# Swapping residues in a nanobody against a DUF2384 domain-containing protein

The target was a DUF2384 domain-containing protein from Actinomycetes.

Target sequence: MTNRTALESEQRPGLRAYEDSVRSTLPEVVTKLREILGVRLVAYIGNVKSTQPVATWASGQRSPGEVDADRLRLAFQIAGLLRERYSATTVQSWFKGMNPALGDIAPARVLRESDPVEVGTDLLAAAKSFAFVG

Starting nanobody, numbered sequentially along the chain: EVQLVESGGGVVQPGGSLRLSCAASGFDLKFYPMSWVRQAPGKGPEWVSSIGLSSSRTLYADSVKGRFTISRDNSKNTLYLQMNSLRPEDTALYYCARDRGFGPNGRYSVSSQGTLVTVSS

Co-folded model of the target and the binder:
Amino acid sequence: MTNRTALESEQRPGLRAYEDSVRSTLPEVVTKLREILGVRLVAYIGNVKSTQPVATWASGQRSPGEVDADRLRLAFQIAGLLRERYSATTVQSWFKGMNPALGDIAPARVLRESDPVEVGTDLLAAAKSFAFVG
Amino acid sequence: EVQLVESGGGVVQPGGSLRLSCAASGFDLKFYPMSWVRQAPGKGPEWVSSIGLSSSRTLYADSVKGRFTISRDNSKNTLYLQMNSLRPEDTALYYCARDRGFGPNGRYSVSSQGTLVTVSS
Repeated sequence: MTNRTALESEQRPGLRAYEDSVRSTLPEVVTKLREILGVRLVAYIGNVKSTQPVATWASGQRSPGEVDADRLRLAFQIAGLLRERYSATTVQSWFKGMNPALGDIAPARVLRESDPVEVGTDLLAAAKSFAFVG
Repeated sequence: EVQLVESGGGVVQPGGSLRLSCAASGFDLKFYPMSWVRQAPGKGPEWVSSIGLSSSRTLYADSVKGRFTISRDNSKNTLYLQMNSLRPEDTALYYCARDRGFGPNGRYSVSSQGTLVTVSS
């Protein structure tokens, strides 16, 4: 027995997450991302040692550096894609766990350590594999 | 200083094999997808192969598929290209690069200077 409702809503998997990542302001990105990932993981991806800067980003009072903003926006796209299928708790576990598709490195660490422009396709491919293969 | 330094080029007969190495310094290779690119005399750059963060994530140009193998050894911070069944048209300057695009449409943020591979009788 086939679940046709899931197939209909998944014709373009990840498209809404991509569109949201492009359309949202950075304060909106940070606000939504910390609701999904929790503030500590957002601080880690945003390359700060404490959670206080995350609040200032969410309010728009301060901005992260350009590369860190790119990391946060990419994380938001990925988290949104995964949220199409999984709870926030599962999405957080995916970001924190070592991933064979990423050479046994956790996605959050790849985001933190790599250039988001260079690594984005690897991260998105790994996320799509998890969301739609299993 | 961020650098990529390649080696292993040389002169080889058609049908022969060579292995190119590309050593990274100043950054940790395991965090970056990587590519090999070649430039034949009088031609523009041609993408050859890419490898992702996972060694299982690879792509090859049609002209080299089945003959060339890209690999990485993150413990040695080194990228490799094994070239088998070499043909005269593989003659080119080969260089490695950090790849922004993963695949044929890549733009390269850091590249090596290149090592010459000559395939001739």

All structures and binding effects described here were computed rather than measured.

## Step 1: R98K

The first swap replaced R98, in the nanobody's CDR3, with lysine. The arginine lay against target E118 and formed a salt bridge with it. Carrying R98K, the modelled complex appeared less stable than the starting one, which remained the parent sequence.

K98 kept the salt bridge but lost the packing. Positive charge was probably only part of the job, since arginine's flat guanidinium group offers more surface than lysine's compact tip.

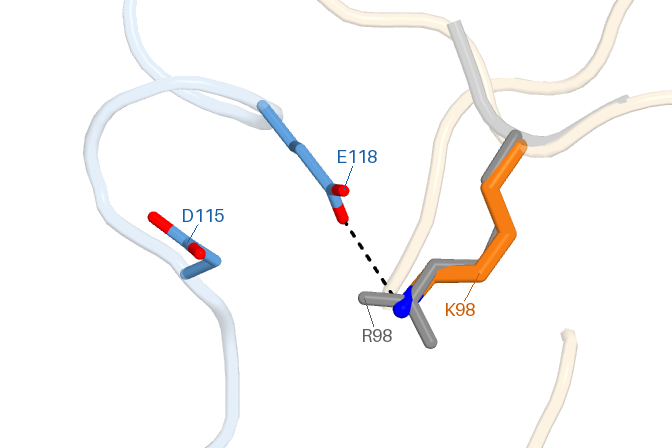
R98K beside target D115 and E118, with the old side chain in gray, the new one in orange and target residues in blue. Dashes in these pictures mark polar contacts in a single prediction; some don't hold up in repeat predictions, and the text doesn't count them.

## Step 2: P33N

P33, in CDR1, rested on target E118 and was changed to asparagine. The variant showed a large loss of predicted affinity and was dropped.

N33 made hydrogen bonds to target D122 and the backbone of E118, while binder R57 stopped packing against D122. Polar groups must give up water to pair with each other, so the new bonds may have been poor compensation for proline's rigidity and the lost packing.

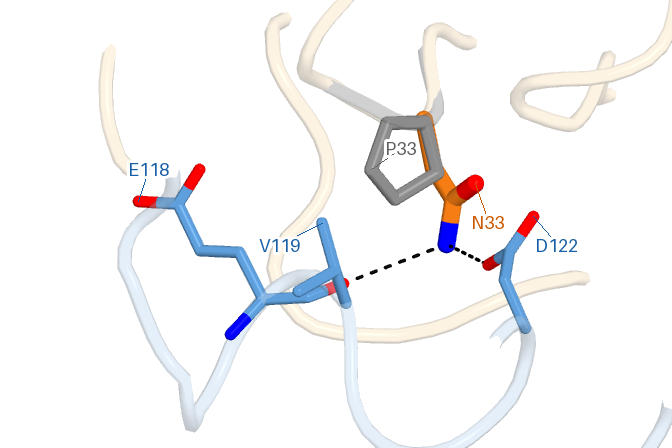
P33N with target E118, V119 and D122.

## Step 3: F31R

The ring of F31, also in CDR1, sat against target I105, R109 and E113, and a backbone hydrogen bond linked the residue to S114. Arginine at this position was predicted to strongly disfavor binding, so phenylalanine stayed.

The variant could not be placed reliably on the target, leaving its contacts unknown. A flexible, charged chain was plausibly a poor substitute for a ring beside the target's nonpolar I105 and positive R109.

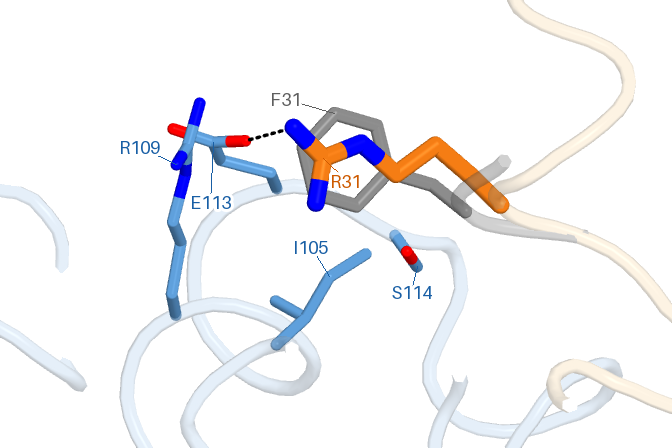
F31R with target I105, R109, E113 and S114.

## Step 4: G52T

G52, in CDR2, only grazed target D122, and this step gave it a branched threonine side chain. In the G52T variant, the computed association was much weaker than in the parent sequence. Glycine was retained.

No dependable bound arrangement emerged. One possibility is that the loop needed glycine's small size or backbone freedom to seat neighboring L53 on the target.

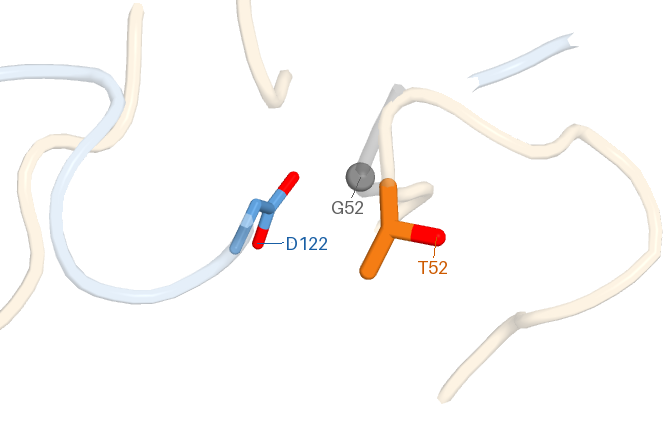
G52T beside target D122.

## Step 5: S54A

Further along CDR2, S54 leaned on A101 in a target loop, and the swap to alanine removed its hydroxyl group. With S54A, the complex was predicted to be more stable, and this variant became the parent sequence.

A54 leaned on the same target residue. A methyl group may suit a nonpolar alanine neighbor, although the contacts showed no change that would explain the gain.

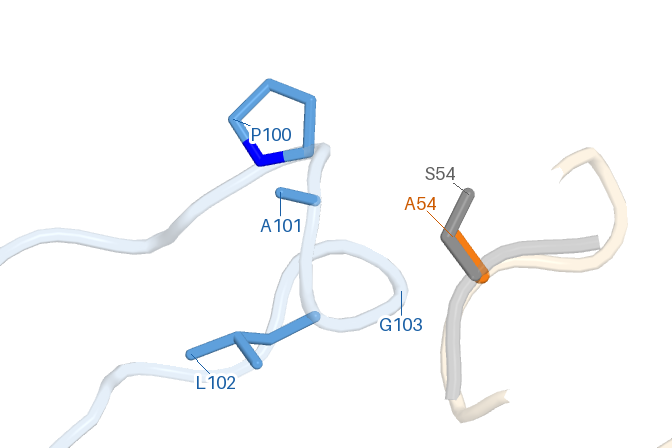
S54A with target P100, A101, L102 and G103.

## Step 6: D99P

D99, in CDR3, made only glancing contact with target E118 and was replaced by proline. Predicted affinity rose, so D99P joined S54A in the parent sequence.

P99 hardly touched E118 either, but binder F102 gained a backbone hydrogen bond to target T121. The benefit may therefore have been indirect, with proline restricting the loop to a useful shape. Removing a negative charge near an acidic stretch of the target could also have helped.

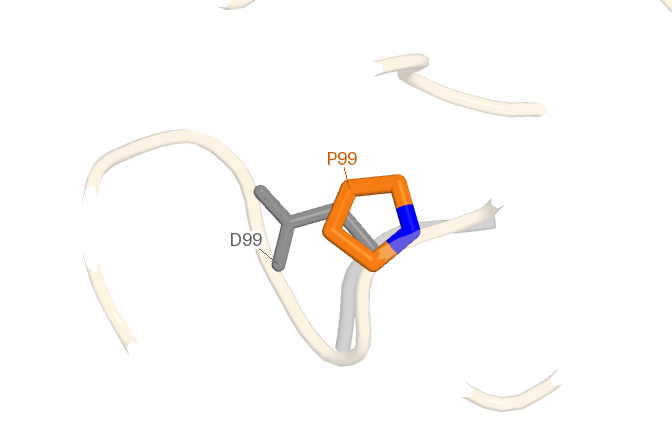
D99P, with no target residue close enough to be drawn.

## Step 7: A54S

This swap put serine back at position 54, where alanine sat against target A101, now with P99 in place. A54S had a roughly neutral influence on predicted binding, and the parent sequence kept alanine.

Serine again touched A101. Because reversing the earlier swap carried no clear cost, alanine's advantage looked uncertain or dependent on the rest of the sequence. Either small residue seemed to fit.

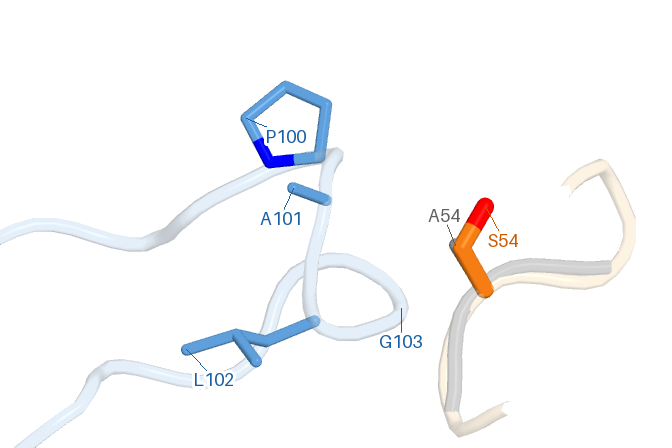
A54S beside the target loop from P100 to G103.

## Step 8: G52Y

G52, with its faint contact to target D122, was next changed to tyrosine. The variant's modelled hold on the target was far weaker than that of the parent sequence, and the swap was discarded.

Y52 did pack against D122, but binder R57 lost its own packing there, and binder L53 lost contact with target V119. The ring apparently made room at its neighbors' expense. Together with the threonine result, this suggested little tolerance for added bulk at position 52.

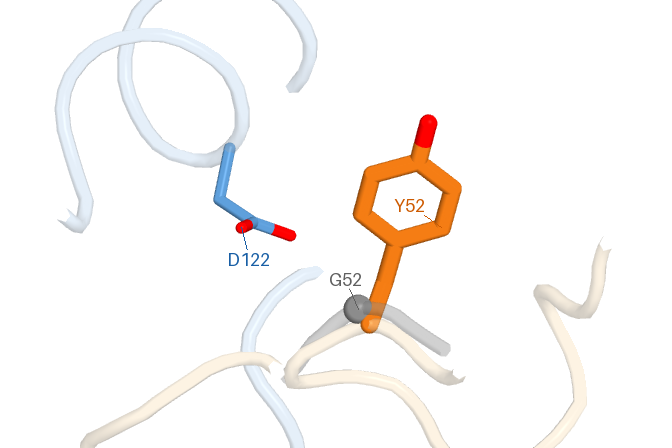
G52Y beside target D122.

## Step 9: Y32G

Y32, in CDR1, lay across target S114 and E118, and glycine removed that side chain entirely. Carrying Y32G, the computed complex appeared less stable, so tyrosine stayed.

G32 merely brushed target V119. Binder R98 picked up packing against E118, but two backbone hydrogen bonds disappeared, from binder L53 to target D122 and from binder F102 to target T121. The ring probably helped position the wider interface as well as supplying its own contacts.

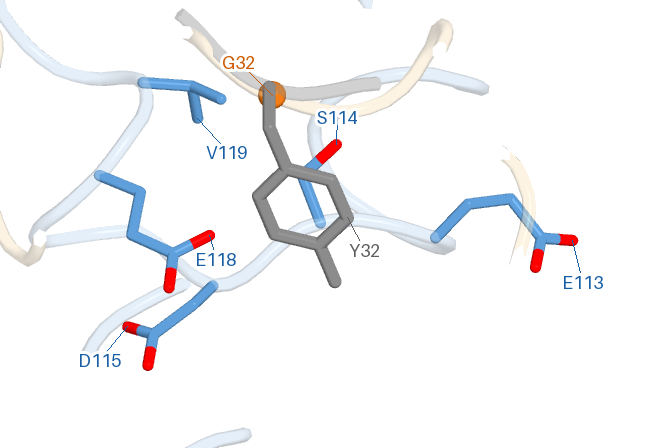
Y32G with target E113, S114, D115, E118 and V119.

## Step 10: K30W

K30, in CDR1, packed against target I105 while holding its positive charge near that of target R109. Exchanging it for tryptophan brought a steep fall in predicted affinity, and lysine was kept.

The variant's position on the target was too uncertain to interpret. Tryptophan may have been too bulky and rigid for the site, outweighing any relief from charge repulsion.

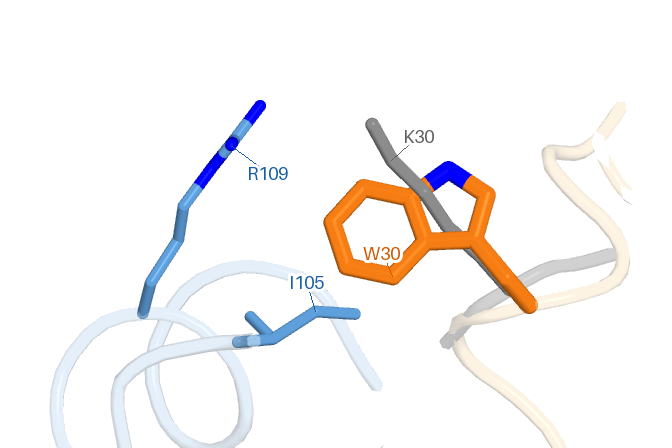
K30W near target I105 and R109, with the variant laid onto the earlier design's pose.

## Step 11: A54W

Tryptophan was then tried in place of A54, the small CDR2 residue touching target A101. The swap heavily disfavored binding in the prediction and was not carried forward.

Here too there was no trustworthy bound structure. Since both alanine and serine were accommodated, the simplest inference is that the space beside this target loop could not take a large double ring.

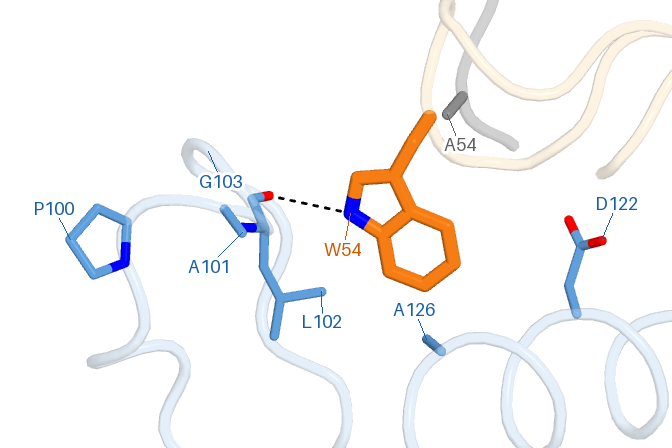
A54W with target P100 to G103, D122 and A126.

## Step 12: F31W

This step exchanged one aromatic residue for another at F31, which contacted target I105, R109 and E113 and had a backbone hydrogen bond to S114. In the F31W variant, binding was predicted to be much weaker than in the parent sequence. Phenylalanine remained.

W31 kept all those interactions, so the contacts did not explain the loss. A larger ring might reach the same neighbors while fitting them less comfortably.

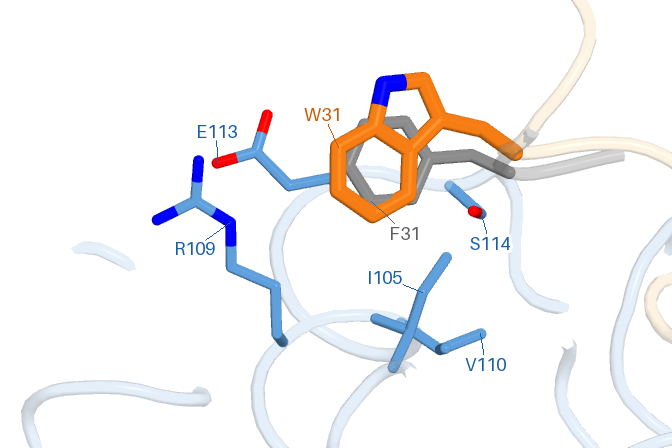
F31W with target I105, R109, V110, E113 and S114.

## Step 13: P99V

P99, which scarcely reached target E118, was swapped for valine, another small nonpolar residue. With P99V, the modelled complex looked less stable, and the parent sequence held on to proline.

V99 made equally little contact, but the backbone hydrogen bond between binder F102 and target T121 was gone. That bond was absent with both aspartate and valine at position 99. As valine is also uncharged, proline's benefit probably involved loop shape and went beyond removing a charge.

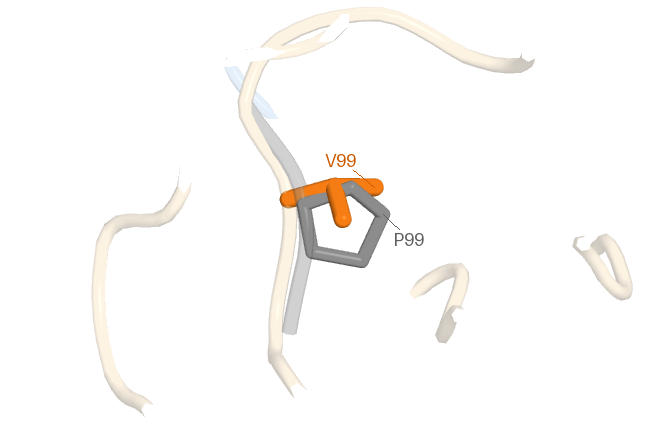
P99V, with no target residue near enough to appear.

## Step 14: F102E

Binder F102, whose link to the target was that backbone hydrogen bond to T121, was changed to glutamate. Predicted affinity dropped sharply, and the swap was set aside.

E102 packed against T121 and hydrogen-bonded to it. Binder R100 also gained salt bridges to target D115 and E118, along with packing on E118. In CDR2, however, L53 no longer packed against target V119, nor R57 against D122. The new polar contacts may have come at the price of a poorer overall fit, and an extra negative charge was probably unwelcome near this acidic surface.

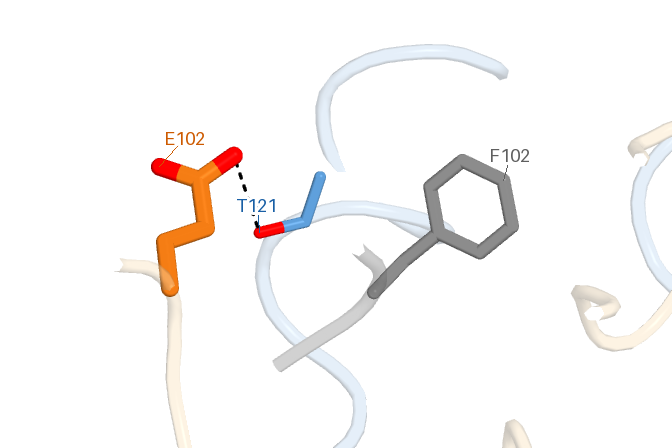
F102E beside target T121, with the old binder laid onto the new pose.

## Step 15: Y32R

Y32, resting on target S114 and E118, was this time replaced by arginine. The change was computed to work strongly against binding, so the parent sequence was unchanged.

R32 formed a salt bridge with E118 but did not reproduce tyrosine's packing. Glycine had lost that packing too, which suggested that this spot valued a broad ring more than a complementary charge.

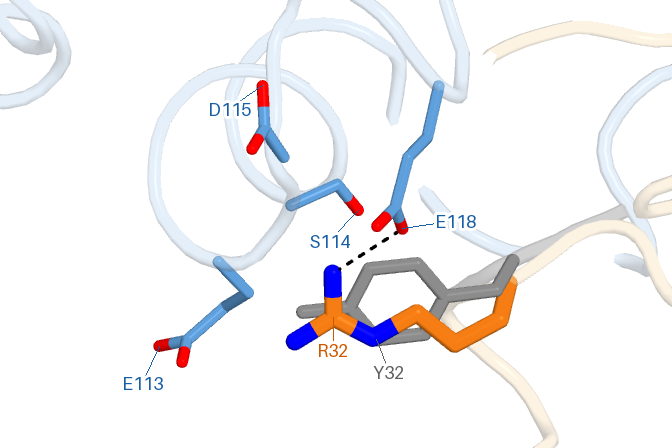
Y32R with target E113, S114, D115 and E118.

## Step 16: K30S

K30, lying against target I105 and close to the positive R109, was shortened to a neutral serine. The expected bond with the target was far weaker in this variant, and lysine stayed.

S30 only skimmed I105, and binder L53 lost its contact with target V119. Serine and tryptophan both removed the apparent charge conflict, yet both fared badly. Lysine's long, flexible hydrocarbon stem probably fitted against I105 in a way that neither could copy.

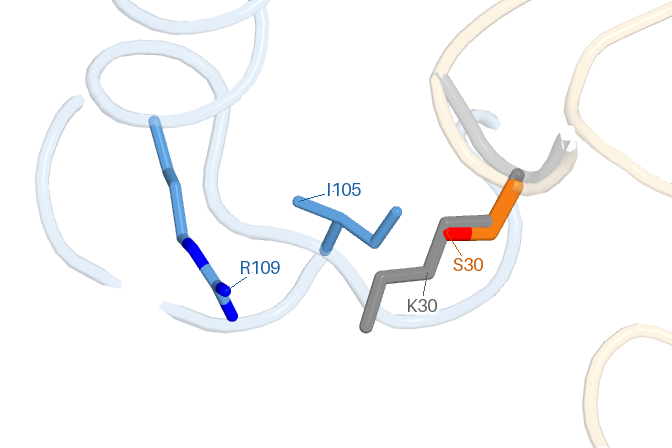
K30S with target I105 and R109.

## Step 17: R98F

R98, salt-bridged to target E118 in the parent sequence, was swapped for phenylalanine. Carrying R98F, the predicted complex appeared much less stable, and arginine was retained.

F98 made little contact with E118. Binder F102 gained packing on target D115 and V117 but lost its backbone hydrogen bond to T121. The hydrogen bond from binder S109 to target E118 also vanished, as did binder R57's packing on D122. Considered alongside lysine, this suggested that both the charge and the shape of arginine mattered.

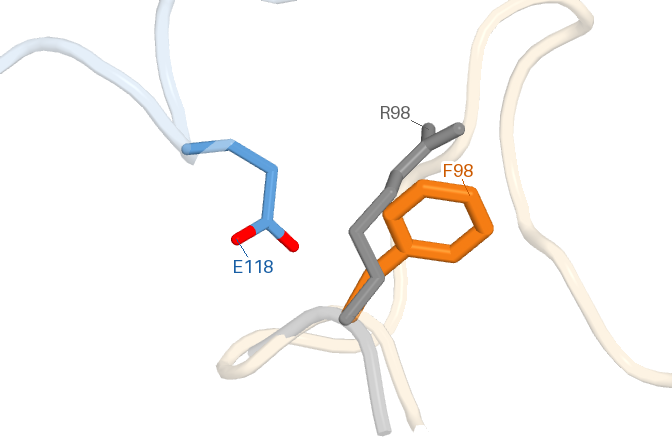
R98F beside target E118.

## The design with S54A/D99P

The best design overall carried S54A/D99P. Its predicted binding was far better than that of the starting nanobody, and its interface was modelled with confidence.

Final sequence: EVQLVESGGGVVQPGGSLRLSCAASGFDLKFYPMSWVRQAPGKGPEWVSSIGLASSRTLYADSVKGRFTISRDNSKNTLYLQMNSLRPEDTALYYCARPRGFGPNGRYSVSSQGTLVTVSS

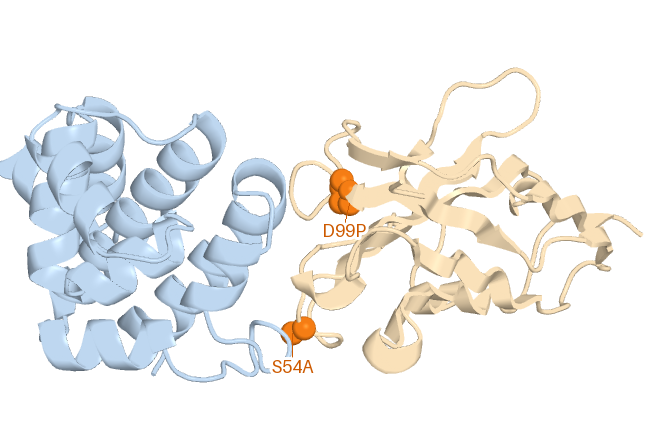
The whole final complex, with the target in pale blue, the binder in pale orange and the S54A/D99P side chains as orange spheres.

## What this target wants from a binder

The predictions favored a binder that engaged two acidic helix residues on the target, E118 and D122. Around E118, that meant arginine at binder position 98 for a salt bridge, Y32 and P33 for packing, and S109 for a hydrogen bond. At D122, binder R57 supplied a salt bridge and L53 a backbone hydrogen bond, with the leucine also covering the target's nonpolar L102, V110 and V119. Neither L53 nor R57 was swapped, but their packing was lost in several of the poorest variants.

Elsewhere on the binder, the models preferred lysine at 30 and phenylalanine at 31 against target I105, glycine at 52, and a small residue such as alanine or serine at 54. Proline was favored at 99, probably because it set up the backbone hydrogen bond from F102 to target T121.

The predictions argued against adding bulk at 30, 31, 52 or 54, trimming the side chains at 30 or 32, replacing the CDR1 rings at 31 and 32 with arginine, or placing glutamate at 102. New hydrogen bonds and salt bridges did not improve predicted binding when existing packing was lost along the way.